Client: The target is an ApaG domain from unclassified Verrucomicrobiota: MPQKPQLLPGFTATLDRLVYDPERGAHLEKPHLFIYFITIHNKSDQALTVKGRKWVVREANGEVMILEGEGVVGSFPHLKPGEKFSYNSCHTTHGAAIAEGSYLGLTDLGEAVIAPIHSFELVPE

The starting design is an 86-residue minibinder: QRRRERELRRATREAGQRAYDEAYREAAREFGVKPNMFDDALQDELVSEFERSLFLLGDLEAAREEMKQKIVRLFEAFADEEEKLQ

Co-folded model of the target and the binder:
């Protein structure tokens, strides 16, 4: 049976910055472009590798998008205790939305761990 | 008739995925960014837009160029925001 990921105190993620860029999104069918900056923190006593992410984005129009992927921005960061990994990415919407998510990690001892990120709003203004 | 339509949609989707991978790699190299910064939903949206453009235009190179330009504009937005952090 696959191991259910557990919370690991100190393994967390934060939204550092969120930018709305309507001009650069205007050519897209979903024109509201958001650029987000995230830092994944390992303040635990365990070394771990970030293996993936899962995001749920719920739009005001009722559309729900589930985003899953291996790694983060094409890499699998290995974070020793006290280390962090920062990245940016983007997402497009039809309108206002709420995003929430988590990151999946694997400790060097083989334990599956999960780091949630506090939900945030994608507001086109 | 339906079998041919399904095979065409599958081939078009595969062409879109290849066009995405190629355009992303080229733009990421040009802008000096990581290999895969877009989330899966954005990637899926861009490939779907490629499929619609290819269907409407009937021109593979035109659809590829549109995809590339969309990706470049997104990387330009990243570059602008990173410049503000300097």
């Amino acid at each position: 049976m696959p191991q259910k990921p557990q919370l690991l105190p100190g393994f967390t993620a934060t939204l550092d910055r969120l930018v709305y860029d309507p001009e650069r999104g205007a050519h897209l069918e979903k024109p509201h472009l958001f650029i987000y900056f995230i830092t994944i923190h390992n303040k635990s006593d365990q070394a771990l590798t970030v293996k993936g992410r899962k995001w749920v984005v719920r739009e005001a129009n009722g559309e729900v998008m589930i985003l899953e992927g291996e790694g983060v921005v094409g890499s699998f960061p290995h974070l020793k205790p006290g280390e962090k990994f920062s990245y940016n990415s983007c997402h497009t919407t039809h309108g206002a939305a709420i995003a929430e998510g988590s990151y999946l990690g694997l400790t060097d001892l083989g334990e599956a761990v999960i780091a949630p990120i506090h939900s945030f709003e994608l507001v086109p203004e | 008739q339906r079998r041919r339509e399904r095979e065409l949609r599958r081939a078009t989707r595969e062409a879109g995925q290849r066009a995405y991978d190629e355009a992303y790699r080229e733009a990421a190299r040009e802008f000096g960014v990581k290999p895969n910064m877009f989330d899966d939903a954005l990637q899926d949206e861009l490939v779907s837009e490629f499929e619609r453009s290819l269907f409407l235009l009937g021109d593979l190179e035109a659809a590829r160029e549109e995809m590339k330009q969309k990706i470049v504009r997104l990387f330009e937005a990243f570059a602008d925001e990173e410049e503000k952090l300097q």

Where do they meet?

Consultant: On the target's strands and a nearby stretch from R24 to K30. The binder's helix 3 covers target V19, L33, I35 and F37, with salt bridges to R17 and R24. Helix 2 meets target L28, E29 and K30, and the binder loop before it runs beside the target strand from N88 to H91. All structures and effects on binding here come from prediction, not from laboratory measurement.

Client: How does the mutant K34→P/F38→S fare?

Consultant: It scores below the starting design, our incumbent. Binder F38 rests on target C90, while K34, in the same loop, has no stable partner. The mutant cannot be placed reliably, so its contacts are unknown. Losing the ring or stiffening the loop could be responsible.

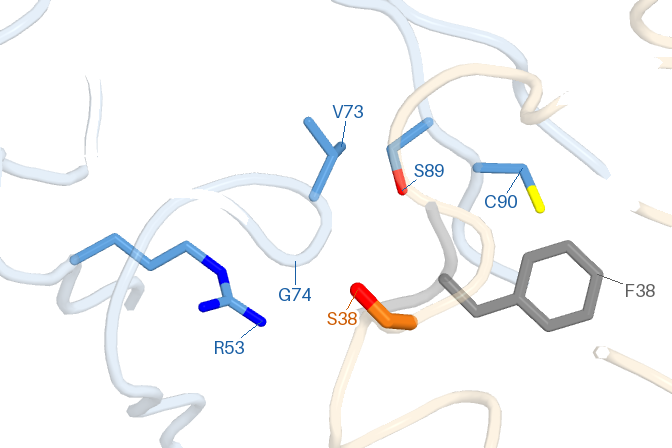
F38→S overlaid on the earlier pose near target S89 and C90, with the old side chain gray, the new one orange and target residues blue. Each close-up shows one of several predicted models, with close polar atoms joined by dashes; some don't hold up in repeat predictions, and the text doesn't count them.

Client: What about F38→E/L85→V?

Consultant: The pair is predicted to be deleterious, with no dependable pose. Glutamate puts a charge where the ring meets target C90, and valine shortens the helix 3 side chain lying on target F37. Either may cost hydrophobic contact.

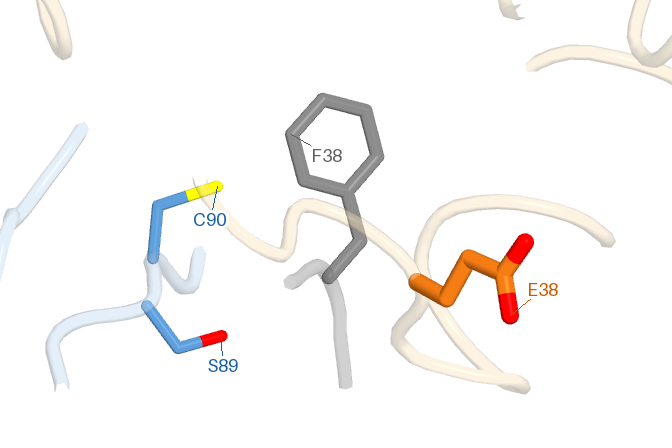
F38→E beside target S89 and C90.

Client: And R73→F alone, in helix 3?

Consultant: It is computed to be unfavorable. Arginine lies against target H27, and although phenylalanine could in principle stack on a histidine, no convincing complex emerges. Arginine's reach or charge may matter.

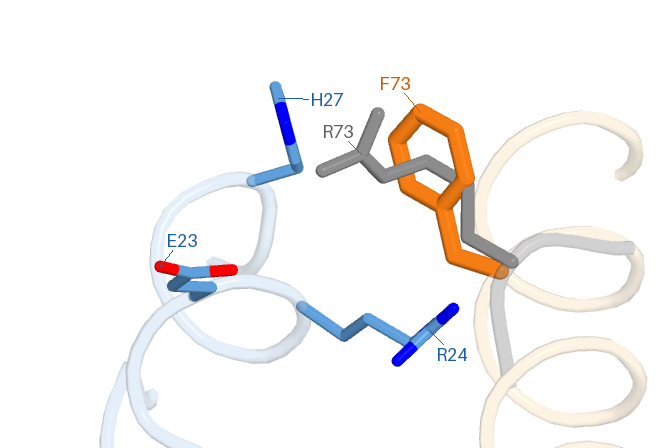
R73→F near target E23, R24 and H27.

Client: What happens with D40→Y/E49→N/L74→Y/A77→I?

Consultant: This mutant scores below the incumbent, and its placement is uncertain. Originally, binder D40 grazes target R53 and E68, E49 hydrogen-bonds to the backbone of target E29, and L74 and A77 sit on target L33 and R24. The larger helix 3 residues might crowd that surface, but no change is isolated.

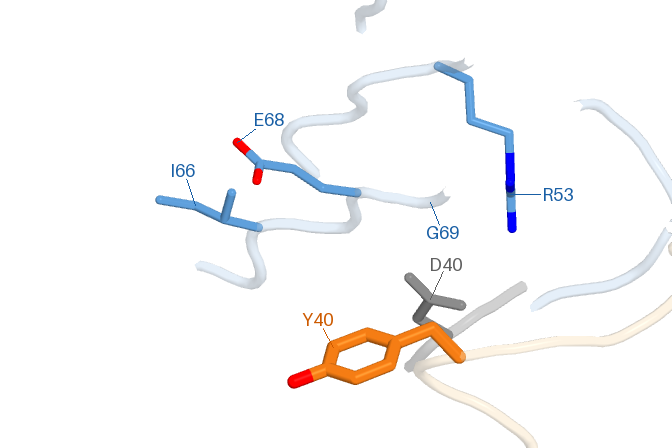
D40→Y overlaid on the earlier pose, near target R53 and E68.

Client: How about M37→N/R73→E?

Consultant: That is predicted to be deleterious. Binder M37 leans on target N88 and makes a backbone hydrogen bond with S89. Asparagine makes this loop position polar, while glutamate reverses the charge beside target H27. Without a trustworthy pose, either remains a suspect.

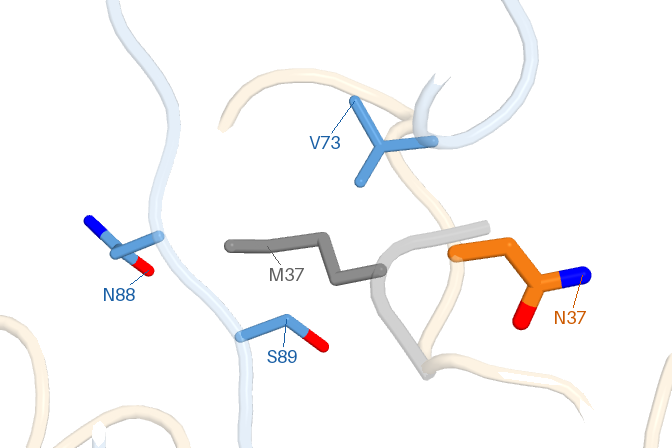
M37→N near target V73, N88 and S89.

Client: And M37→I/L42→K?

Consultant: The combination is computed to be unfavorable, and the docking is unresolved. Isoleucine keeps the position beside target N88 hydrophobic but adds branching. Lysine brings a charge to helix 2, where L42 only brushes target C90 and T92. Their effects cannot be separated.

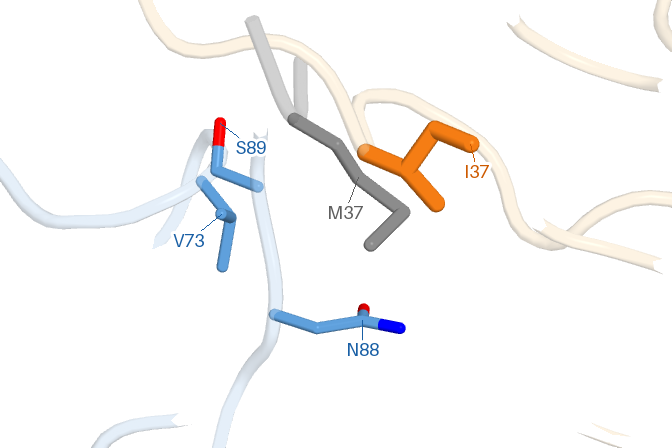
M37→I with target V73, N88 and S89.

Client: What does E45→P/L46→E/E49→R/E82→Q do?

Consultant: It scores below the incumbent, with no reliable arrangement to inspect. Binder E45 normally pairs with target K30, L46 and E49 lie by target L28, and E82 hydrogen-bonds to target N88. Proline cannot make the salt bridge and may also distort helix 2, since it lacks a backbone amide hydrogen.

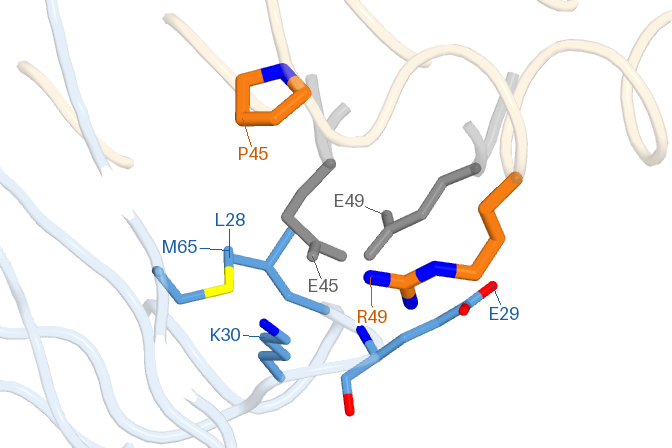
E45→P/E49→R overlaid on the earlier pose, by target L28, E29 and K30.

Client: What of R73→H?

Consultant: Histidine is predicted to be deleterious, and whether it reaches target H27 is unclear. Phenylalanine, glutamate and histidine are all shorter than arginine and lack its dependable positive charge, so either property could explain the pattern.

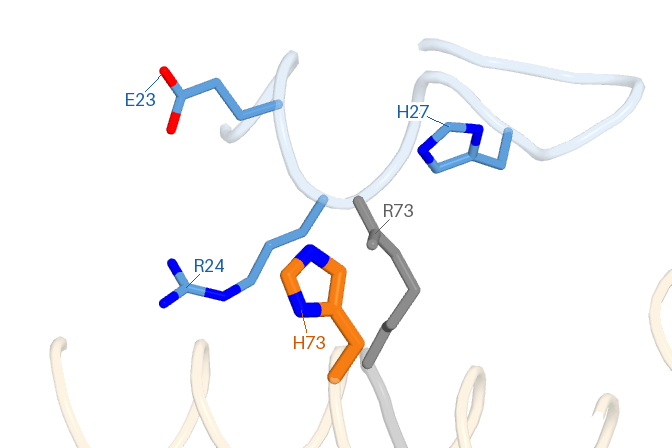
R73→H near target E23, R24 and H27.

Client: And D40→I/A77→I?

Consultant: This is computed to be unfavorable, leaving the binder without a credible position. Binder D40 is peripheral, whereas A77 sits directly against target R24. Isoleucine may be too bulky there, though losing the acid at 40 could also count.

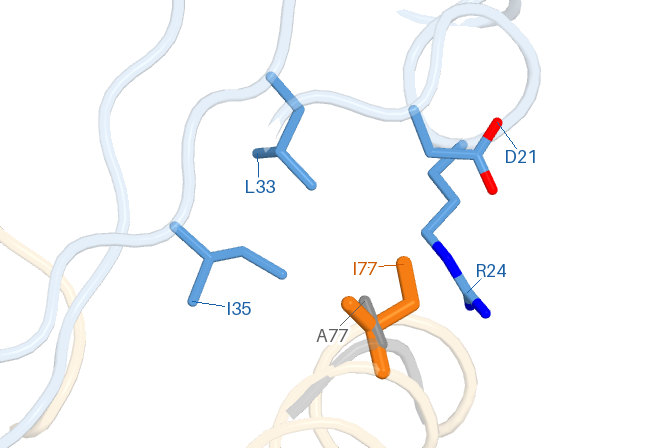
A77→I among target D21, R24, L33 and I35.

Client: How does K34→R/E49→S/R52→F/A77→V compare?

Consultant: It scores below the incumbent and yields no firm pose. Binder E49 and R52 both hold target E29, through a hydrogen bond to its backbone and a salt bridge respectively. Serine has less reach and phenylalanine no charge, so that hold plausibly suffers. Valine also adds bulk by target R24.

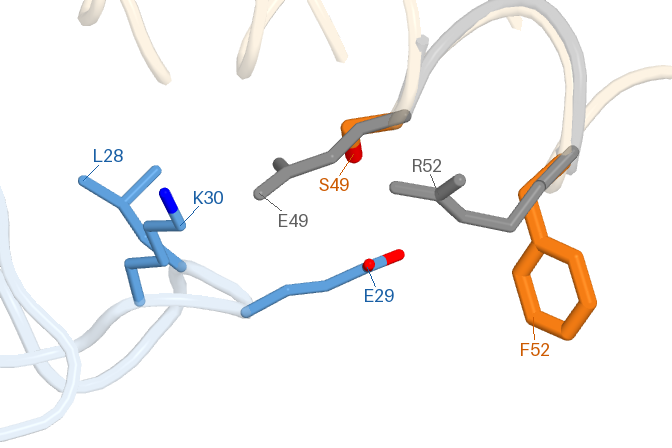
E49→S/R52→F overlaid on the earlier pose, by target L28, E29 and K30.

Client: What about F38→S/E45→D/D80→F/E81→R?

Consultant: The set is predicted to be deleterious, with its geometry in doubt. Binder D80 and E81 pair with target R24 and R17, and these changes remove one charge and reverse the other, possibly causing repulsion. The ring on target C90 also goes, and the acid facing target K30 shortens.

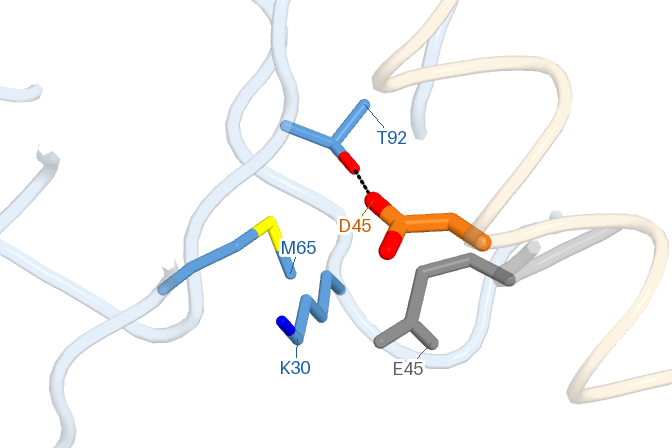
E45→D near target K30, M65 and T92.

Client: And M37→V/D40→E?

Consultant: This mutant scores above the incumbent and replaces it. Binder V37 keeps the backbone hydrogen bond with target S89 but no longer leans on N88, and E40 only skims target E68. Binder E82 also loses its hydrogen bond to target N88, so the contacts do not explain the gain.

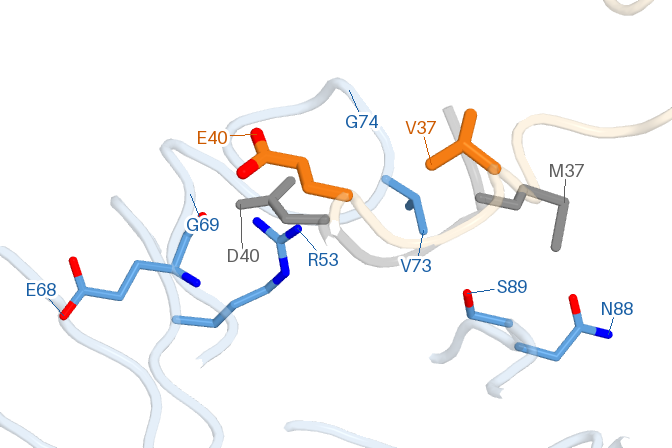
M37→V/D40→E with target E68, V73, N88 and S89.

Client: From there, what does F78→Q/E81→Q give?

Consultant: It is predicted to be neutral, so the incumbent stays. Binder F78, in helix 3, presses on target I35, N88, S89 and C90, and glutamine trades that for a hydrogen bond to N88. Binder Q81 still covers target V19 and F37, with a hydrogen bond replacing the salt bridge to R17. Binder E82 regains its bond to target N88 and L85 reaches target R17, perhaps offsetting the losses.

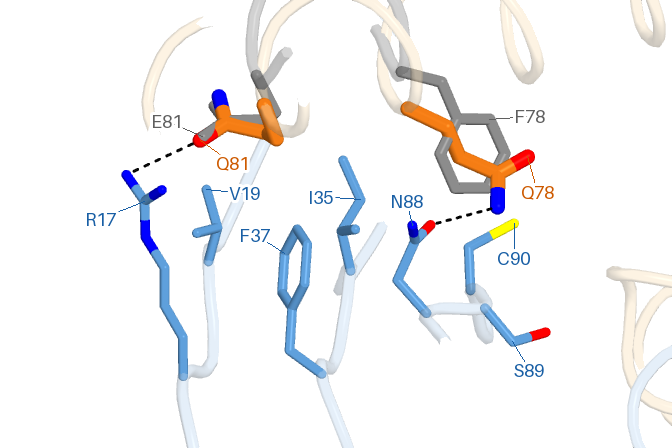
F78→Q/E81→Q with target R17, V19, I35, F37 and N88.

Client: And F78→I by itself?

Consultant: It scores far above the incumbent and is carried forward. Isoleucine touches target I35, N88 and C90 only lightly, while binder E82 recovers its hydrogen bond to target N88 and L85 settles against target R17. Both gains also appear in the glutamine mutant, suggesting that a smaller residue lets helix 3 seat better. Isoleucine may offer that while staying hydrophobic.

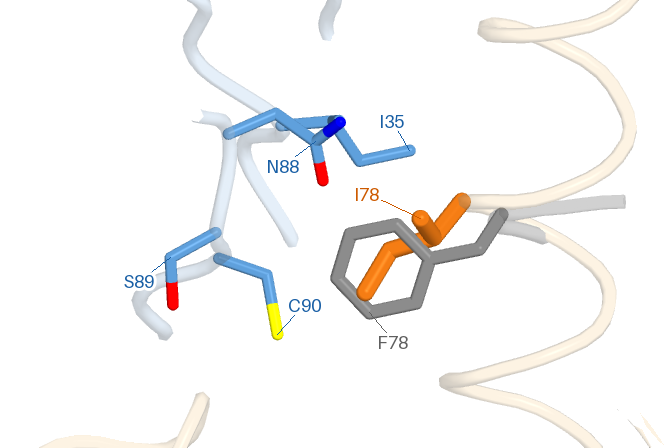
F78→I beside target I35, N88, S89 and C90.

Client: How does R52→N/K70→T do?

Consultant: It scores about level with the incumbent and is not kept. Binder N52 gives up the salt bridge to target E29, and position 70 moves from target L28 to a hydrogen bond with H27. Binder E45 takes over E49's bond to the target E29 backbone, so the exchanges may cancel.

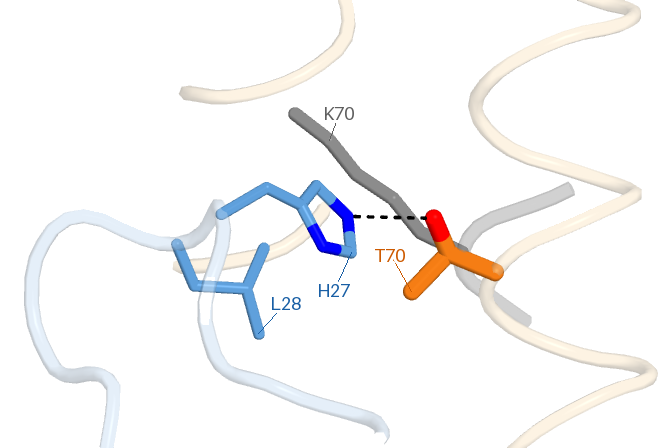
K70→T near target H27 and L28.

Client: What about L42→V/A77→S/E82→A/K84→T?

Consultant: Together they are computed to be unfavorable. Binder V42 now rests on target C90, S77 hydrogen-bonds to target D21, and T84 removes a positive charge near target R17. These look helpful, but A82 loses the side-chain hydrogen bond to target N88, which might outweigh them.

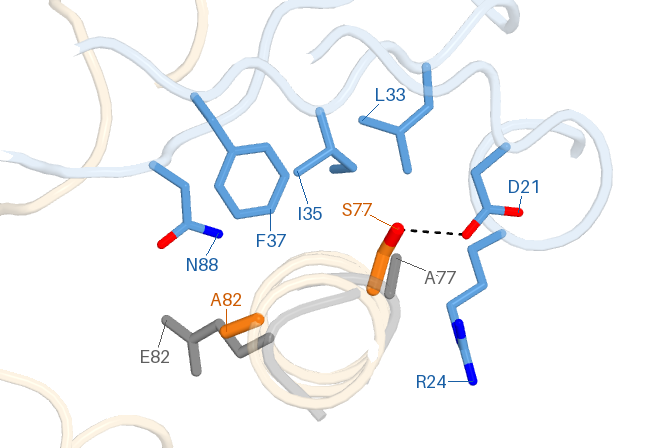
A77→S/E82→A with target D21, R24, I35 and N88.

Client: And Y24→T/N36→S/E45→Q/L56→A?

Consultant: This mutant is predicted to be beneficial and becomes the incumbent. In the binder loop, S36 hydrogen-bonds to the backbone of target V73, which N36 hardly touches, and binder R73 gains contact with target R24. However, Q45 gives up the salt bridge to target K30, and binder D39 loses its bond to target H91. Binder positions 24 and 56 have no lasting target contact before or after. Serine is a plausible contributor, but the credit belongs to the set.

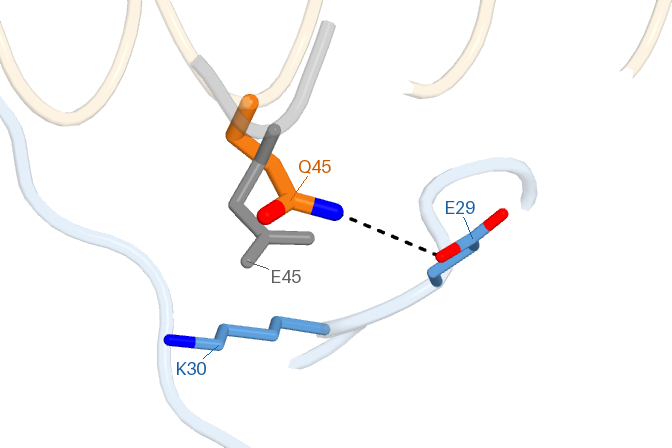
E45→Q beside target E29 and K30.

Client: What does E49→H/R52→I/E76→M/A77→T do?

Consultant: It scores far below the incumbent. Binder H49 lies on target H27 and L28 without the bond to the E29 backbone, and I52 loses the salt bridge to E29. Target R24 loses its salt bridges with binder positions 76 and 80, while T77 shifts to target I35. New contacts elsewhere, including a backbone bond from binder V37 to target C90, apparently cannot compensate for disrupting both polar anchors.

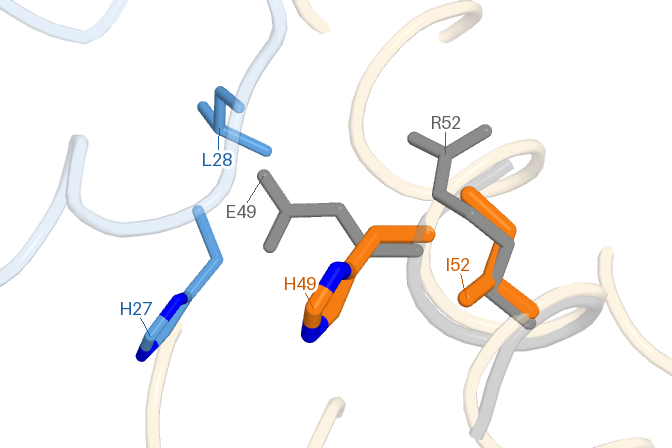
E49→H/R52→I near target H27 and L28, with the old binder overlaid on the new pose.

Client: Which design comes out best overall?

Consultant: The one carrying Y24→T/N36→S/M37→V/D40→E/E45→Q/L56→A/F78→I. It scores far above the start, and its interface is predicted with confidence. Its sequence is: QRRRERELRRATREAGQRAYDEATREAAREFGVKPSVFDEALQDQLVSEFERSLFALGDLEAAREEMKQKIVRLFEAIADEEEKLQ

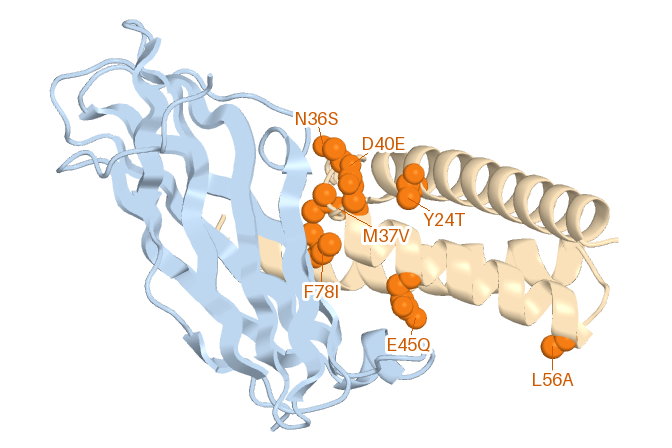
The final complex, with the target pale blue, the binder pale orange and side chains that differ from the start as orange spheres.

Client: So what does this target want from a binder?

Consultant: The predictions favor a helix with moderately sized hydrophobic residues over the target's strands. The clearest evidence is isoleucine in place of phenylalanine at binder position 78, while L74 and L85 remain on target L33 and F37. Acids surround them: binder E76 and D80 pair with target R24, E81 pairs with target R17, and E82 hydrogen-bonds to target N88. Arginine is preferred at binder position 73, and alanine seems to suit 77, though its replacements always come with other changes.

In the binder loop, the favored design has S36 and V37 hydrogen-bonding to target V73 and S89, and F38 on target C90. In helix 2, binder E49 and R52 hold target E29, although R52 appears replaceable when other contacts compensate. The salt bridge to target K30 looks dispensable.

The predictions argue against phenylalanine or histidine at binder position 73. More tentatively, since the changes come in groups, they disfavor polar residues at 38, proline in helix 2, extra bulk at 77, and stripping away the partners of target R24 and E29 together.